Interviewer: The target is elongation factor 1-beta from a Euryarchaeota archaeon.

Target sequence: MGTVSVIYRVLPQDVETNIETIMEEIKKAVPSDVTLRGMQVKDVAFGLKEVLVAVLMKDEGGKADEVEKKLSTISGVGSVDVLDITLV

Starting nanobody, numbered sequentially like the target: EVQLQASGGGLVQAGGSLRLSCAASRSISSIIAVGWYRQAPGKQRELVASIFRGGKINYPDSVKGRFAISRDNAENTVYLQMNSLKPEDTAVYYCNTLSMSAQEFWGQGTQVTVSS

Designer: Every structure and binding outcome we discuss is a computed prediction, not a measurement.

Interviewer: The first variant changes the nanobody with V34I in CDR1, plus N96D and L98T in CDR3. What happens?

Designer: The starting design has no reliable pose, so the old residues have no known partners. Predicted affinity is lower with these changes. The variant also lacks a dependable placement, leaving no contacts to explain the drop.

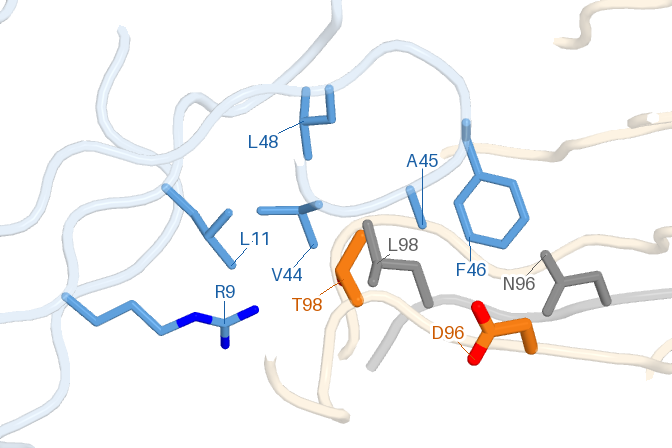
L98T and N96D, with old side chains in gray, new ones in orange, and target residues including V44, A45 and F46 in blue. Throughout, dashed lines are the polar contacts of just the one model drawn; some don't hold up in repeat predictions, and the text doesn't count them.

Interviewer: Back on the starting design, what about A33G in CDR1 with S101I and E104L in CDR3?

Designer: Together they are expected to reduce affinity. CDR3 becomes more hydrophobic, but the binding position stays uncertain, and I can't single out a cause.

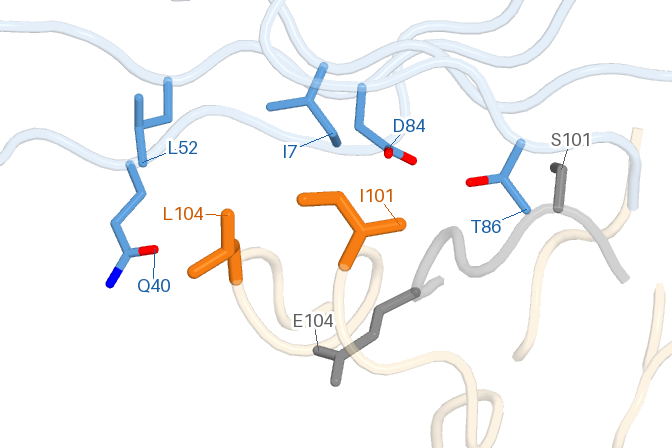
S101I and E104L with target I7, Q40, L52, D84 and T86, the old binder laid onto the new pose.

Interviewer: And F52T and N58T in CDR2, combined with E104I?

Designer: That is a predicted loss against the start. An aromatic ring and a negative charge both go, but without a trustworthy model of the complex, their roles are unclear.

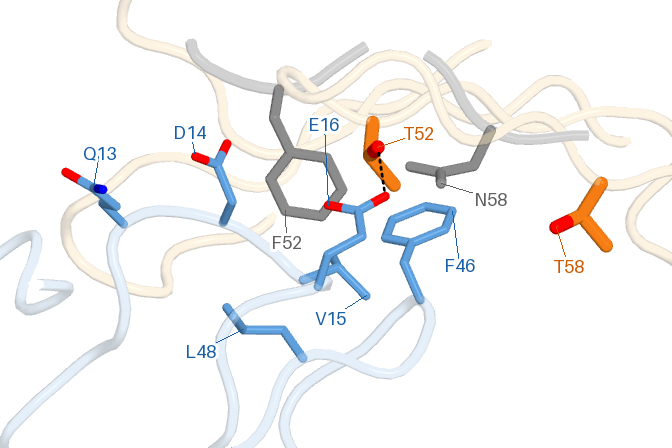
F52T and N58T with target D14, V15, E16, F46 and L48.

Interviewer: Suppose the changes all fall in CDR3: L98F, S99Q and E104Y.

Designer: Predicted binding is reduced. The larger side chains bring no well-defined docking, so there is no structural explanation to offer.

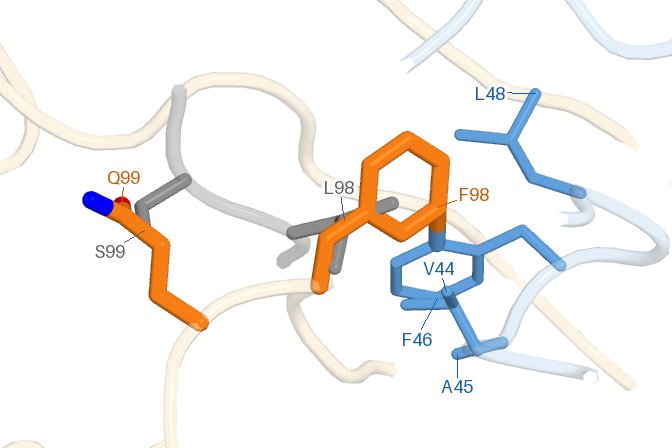
L98F and S99Q with target V44, A45, F46 and L48.

Interviewer: How does the smaller step of G35A in CDR1 and N58S in CDR2 fare?

Designer: The pair also has lower predicted affinity than the start. Its placement remains unresolved, and the starting design is still the best design so far.

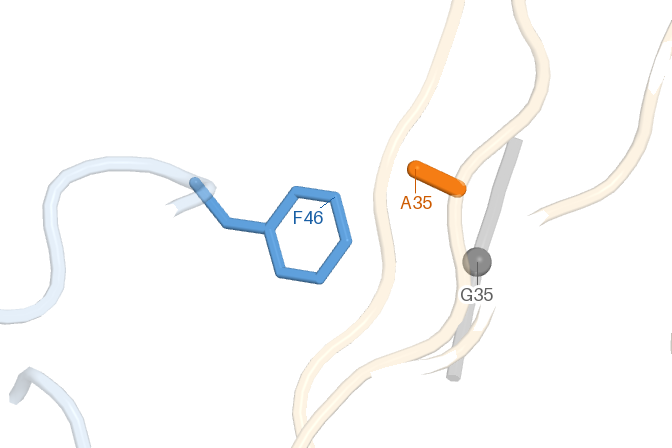
G35A with target F46.

Interviewer: Next come K56L in CDR2 and E104Q in CDR3, each removing a charge.

Designer: These give a large predicted gain, and both are carried forward. There is now a credible pose. The nanobody's L56 rests against target D14 and E16, while its Q104 hydrogen-bonds to the backbone of target V44 and lies against A45.

Lysine might seem the natural partner for two acidic residues, but leucine may fit better against their nonpolar carbons. Glutamine can donate a hydrogen bond, which glutamate normally cannot. Either change could be responsible, since they arrive together.

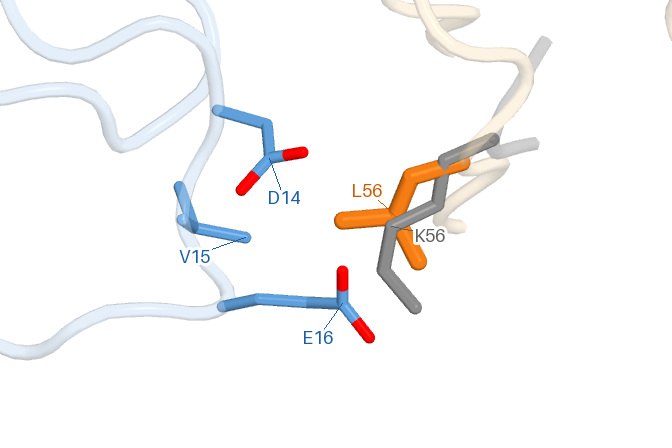
K56L with target D14, V15 and E16.

Interviewer: On that design, consider I32E, G35L and L56P. What do the old residues touch?

Designer: In CDR1, I32 sits against target L11 and G78, and G35 grazes target F46. L56 has its contacts with target D14 and E16. Predicted affinity is far lower, and the pose becomes unreliable. A charge beside leucine, crowding near the aromatic ring or a proline constraining CDR2 could each contribute.

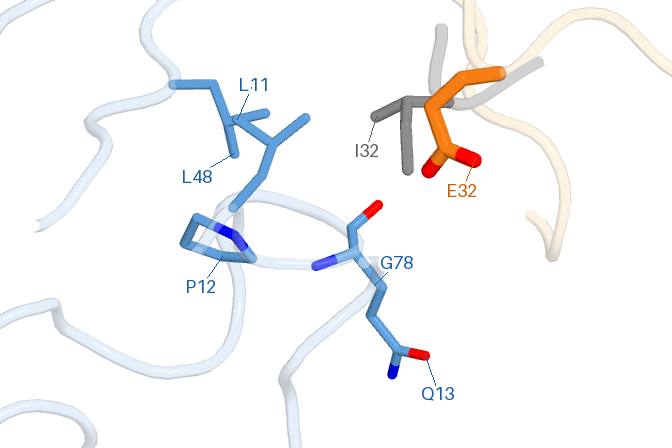
I32E with target L11, P12, Q13, L48 and G78, the variant laid onto the earlier design's pose.

Interviewer: What about I32P with M100S and A102G?

Designer: Besides the I32 contacts, this involves two in CDR3. M100 leans on target S79 and hydrogen-bonds to it through the backbone, and A102 lies against target R9. The result is a large predicted loss.

P32 keeps target L11 but loses G78. S100 only brushes target L11, S79 and D81, without the hydrogen bond, and G102 only brushes R9 and V44. The nanobody's R53 gains a hydrogen bond to the target's G78 backbone, but the smaller side chains probably give up too much close packing.

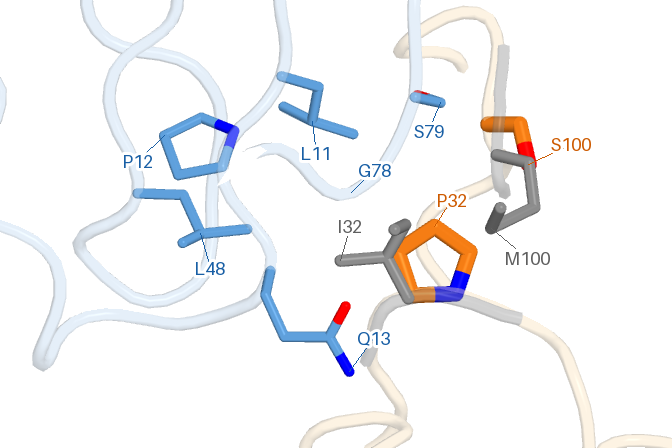
I32P and M100S with target L11, G78 and S79.

Interviewer: Another variant restores lysine with L56K and adds N96L and L98Y.

Designer: In the best design so far, L56 meets target D14 and E16, N96 meets F46, and L98 meets V44 and F46. This combination is expected to reduce affinity sharply, and it has no dependable pose. Larger residues may crowd target F46, although undoing K56L could also account for the result.

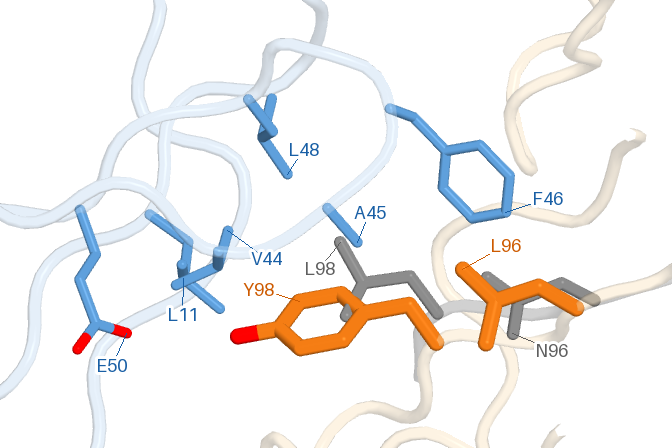
L98Y and N96L with target V44, A45, F46 and L48.

Interviewer: Take A102Y alone, replacing the alanine against target R9.

Designer: Predicted binding is greatly reduced, and the model no longer places the nanobody reliably. Tyrosine can stack well with arginine, but I infer that this spot lacks room for a ring.

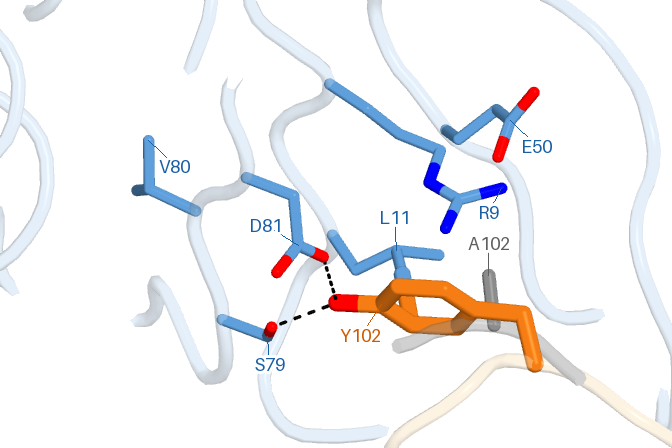
A102Y with target R9, L11, E50 and D81.

Interviewer: And N58F in CDR2?

Designer: N58 makes only glancing contact with target V15. The change is a predicted loss. F58 finds no consistent partner on the target, although the nanobody's L98 picks up target A45. The ring may simply add exposed hydrophobic surface, but the contacts don't settle it.

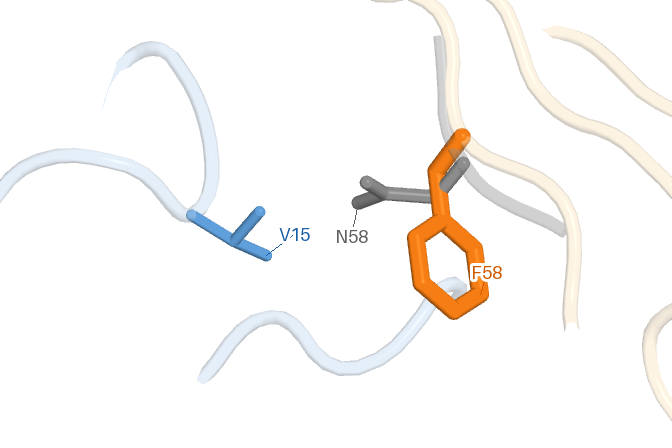
N58F with target V15.

Interviewer: What if the alanine beside target R9 becomes lysine, A102K?

Designer: Predicted affinity falls steeply, with no reliable pose remaining. Repulsion from the arginine may contribute, but neutral tyrosine fares badly too, so limited space is the simpler inference for both.

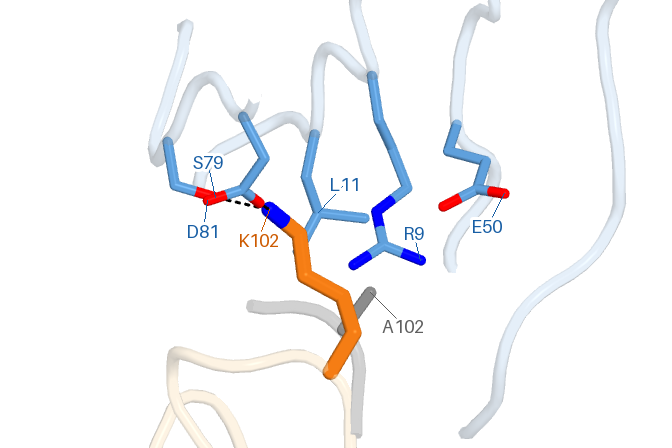
A102K with target R9, E50 and D81.

Interviewer: How about I32R, at the isoleucine against target L11 and G78?

Designer: That alone brings a large predicted loss. R32 still touches target L11 and adds a hydrogen bond to S79, but loses G78. The bond apparently cannot replace isoleucine's compact, nonpolar fit, a reading consistent with the glutamate and proline variants.

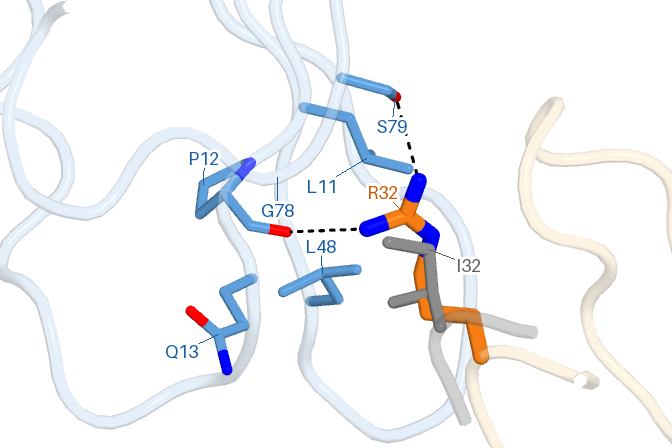
I32R with target L11, G78 and S79.

Interviewer: Returning to the asparagine that grazes target V15, what does N58D do?

Designer: It is expected to enhance affinity, and it joins the best design so far. D58 still only grazes target V15. The nanobody's L98 gains contact with target A45, while its S50 loses close packing with target F46. The A45 contact also appears with N58F, so these shifts don't explain the gain.

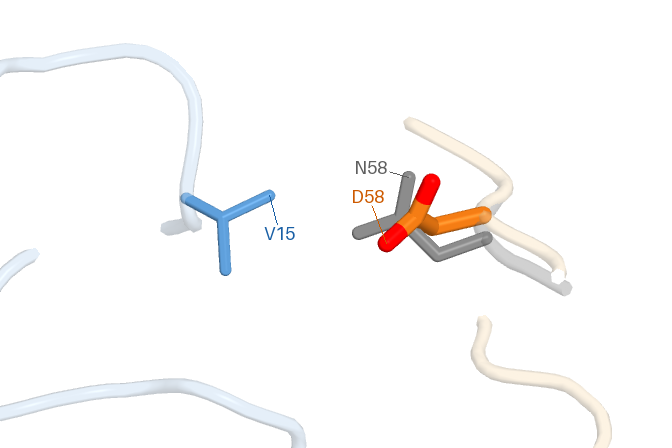
N58D with target V15.

Interviewer: With D58 in place, we have L98D and S101T.

Designer: L98 now covers target V44, A45 and F46, and S101 makes a backbone hydrogen bond to target R9. Predicted binding is much reduced, and the docking becomes uncertain. I suspect the cost of putting aspartate against a hydrophobic patch, though threonine's contribution can't be separated.

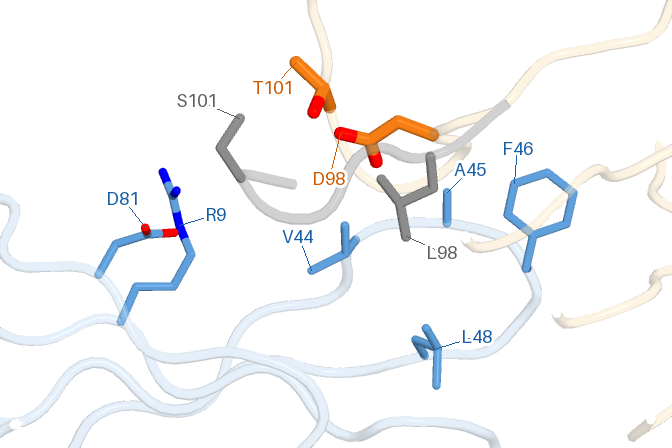
L98D and S101T with target R9, V44, A45 and F46, the variant laid onto the earlier design's pose.

Interviewer: What about aspartate one position along, S99D?

Designer: S99 makes just a faint contact with target L11. Predicted binding is essentially unchanged, so serine stays. D99 touches L11 just as lightly, suggesting that this side chain lies mostly outside the interface, where a charge costs little.

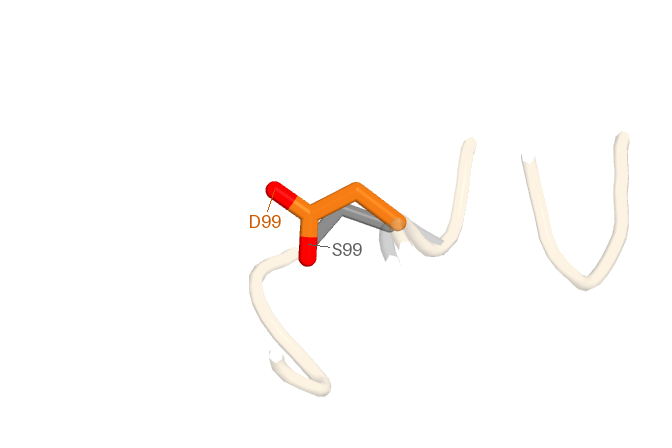
S99D, with no target residue close enough to be drawn.

Interviewer: Now combine S50Y in CDR2 with S101H.

Designer: S50 skims target F46, and S101 has its backbone bond to target R9. The pair has much lower predicted affinity. Locally it looks attractive: Y50 presses against target F46, while H101 keeps the R9 bond and both contacts and hydrogen-bonds to target D81.

Elsewhere, though, the nanobody's I32 leaves target L11 and G78 for Q13, and its framework Y37 loses a hydrogen bond to the target's F46 backbone. The added bulk may shift the nanobody, sacrificing more than it adds.

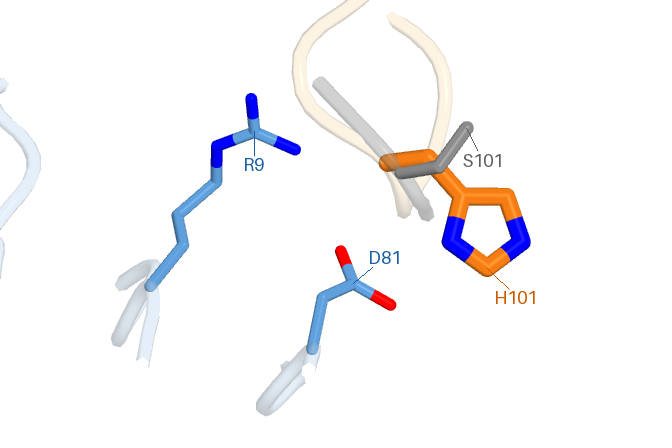
S101H with target R9 and D81.

Interviewer: How do I31F, D58V and S101R fare together?

Designer: I31, in CDR1, has no lasting target contact. D58 grazes target V15, and S101 bonds to target R9 through the backbone. Predicted binding is improved, and all three changes are kept.

F31 has no lasting contact either, and V58 still grazes target V15. R101 preserves the R9 bond and adds a salt bridge to target D81. That charge pairing is the most plausible reason, although no variant isolates it.

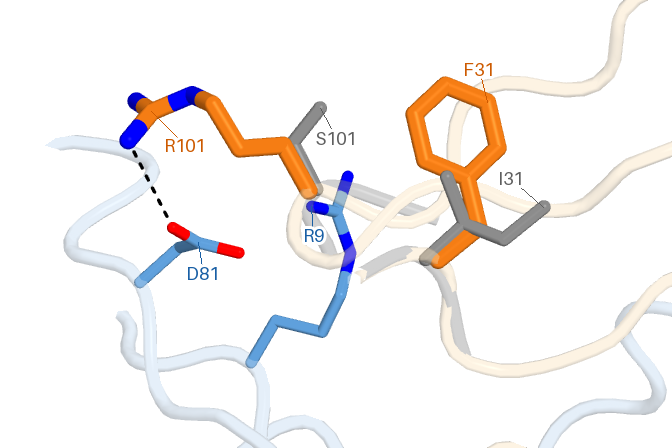
S101R and I31F with target R9 and D81.

Interviewer: On that background, what does S50D do to the serine skimming target F46?

Designer: It causes a large predicted loss, and the pose is no longer dependable. Aspartate probably pays to shed water beside the aromatic ring. Taken with the tyrosine variant, this suggests that the position prefers something small and neutral.

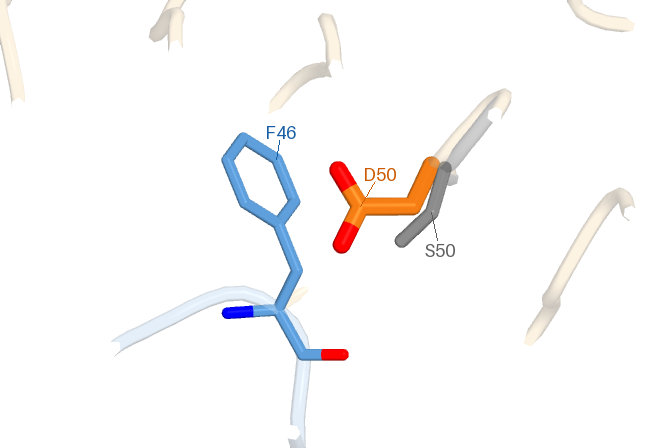
S50D with target F46, the variant laid onto the earlier design's pose.

Interviewer: Which design comes out best overall?

Designer: The one carrying I31F, K56L, N58V, S101R and E104Q relative to the start. Its predicted affinity is far higher, and its interface is modelled with confidence.

Its sequence is: EVQLQASGGGLVQAGGSLRLSCAASRSISSFIAVGWYRQAPGKQRELVASIFRGGLIVYPDSVKGRFAISRDNAENTVYLQMNSLKPEDTAVYYCNTLSMRAQQFWGQGTQVTVSS

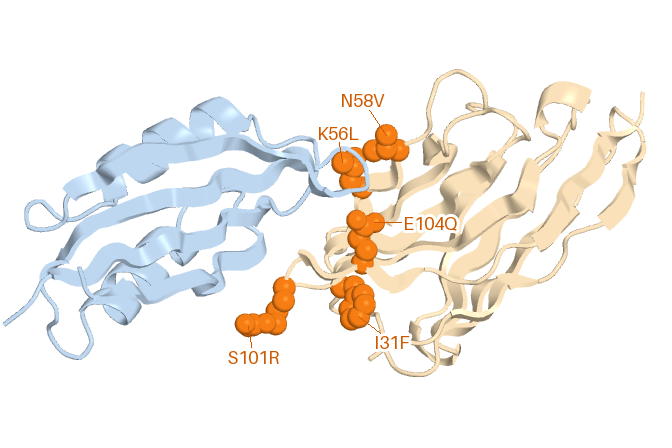
The whole final complex, with the target in pale blue, the binder in pale orange, and side chains that differ from the start as orange spheres.

Interviewer: So what does this target want from a binder?

Designer: The predictions favor a close, largely nonpolar fit around target F46. The nanobody surrounds it with A33, Y37, L47, F52, N96 and L98, and Y37 also hydrogen-bonds to its backbone. The nanobody's F52 extends to target D14, V15 and L48, and its L98 to target V44 and A45. Leucine at 56, against target D14 and E16, and neutral glutamine at 104, against target A45, are favored as a pair.

Along the target's strands, the predictions favor isoleucine at nanobody position 32 against L11 and G78, and a small alanine at 102 against R9. The nanobody's M100 and R101 make backbone hydrogen bonds to target S79 and R9, respectively, and a positive side chain at 101 appears to suit target D81. Nanobody positions 31, 58 and 99 make little direct contact, although the choice at 58 still affects predicted affinity.

The predictions argue against bulk at nanobody position 102, charge at 32 or 50, and, less certainly, charge at 98 or extra bulk around target F46. They also disfavor adding new contacts at the expense of the existing packing.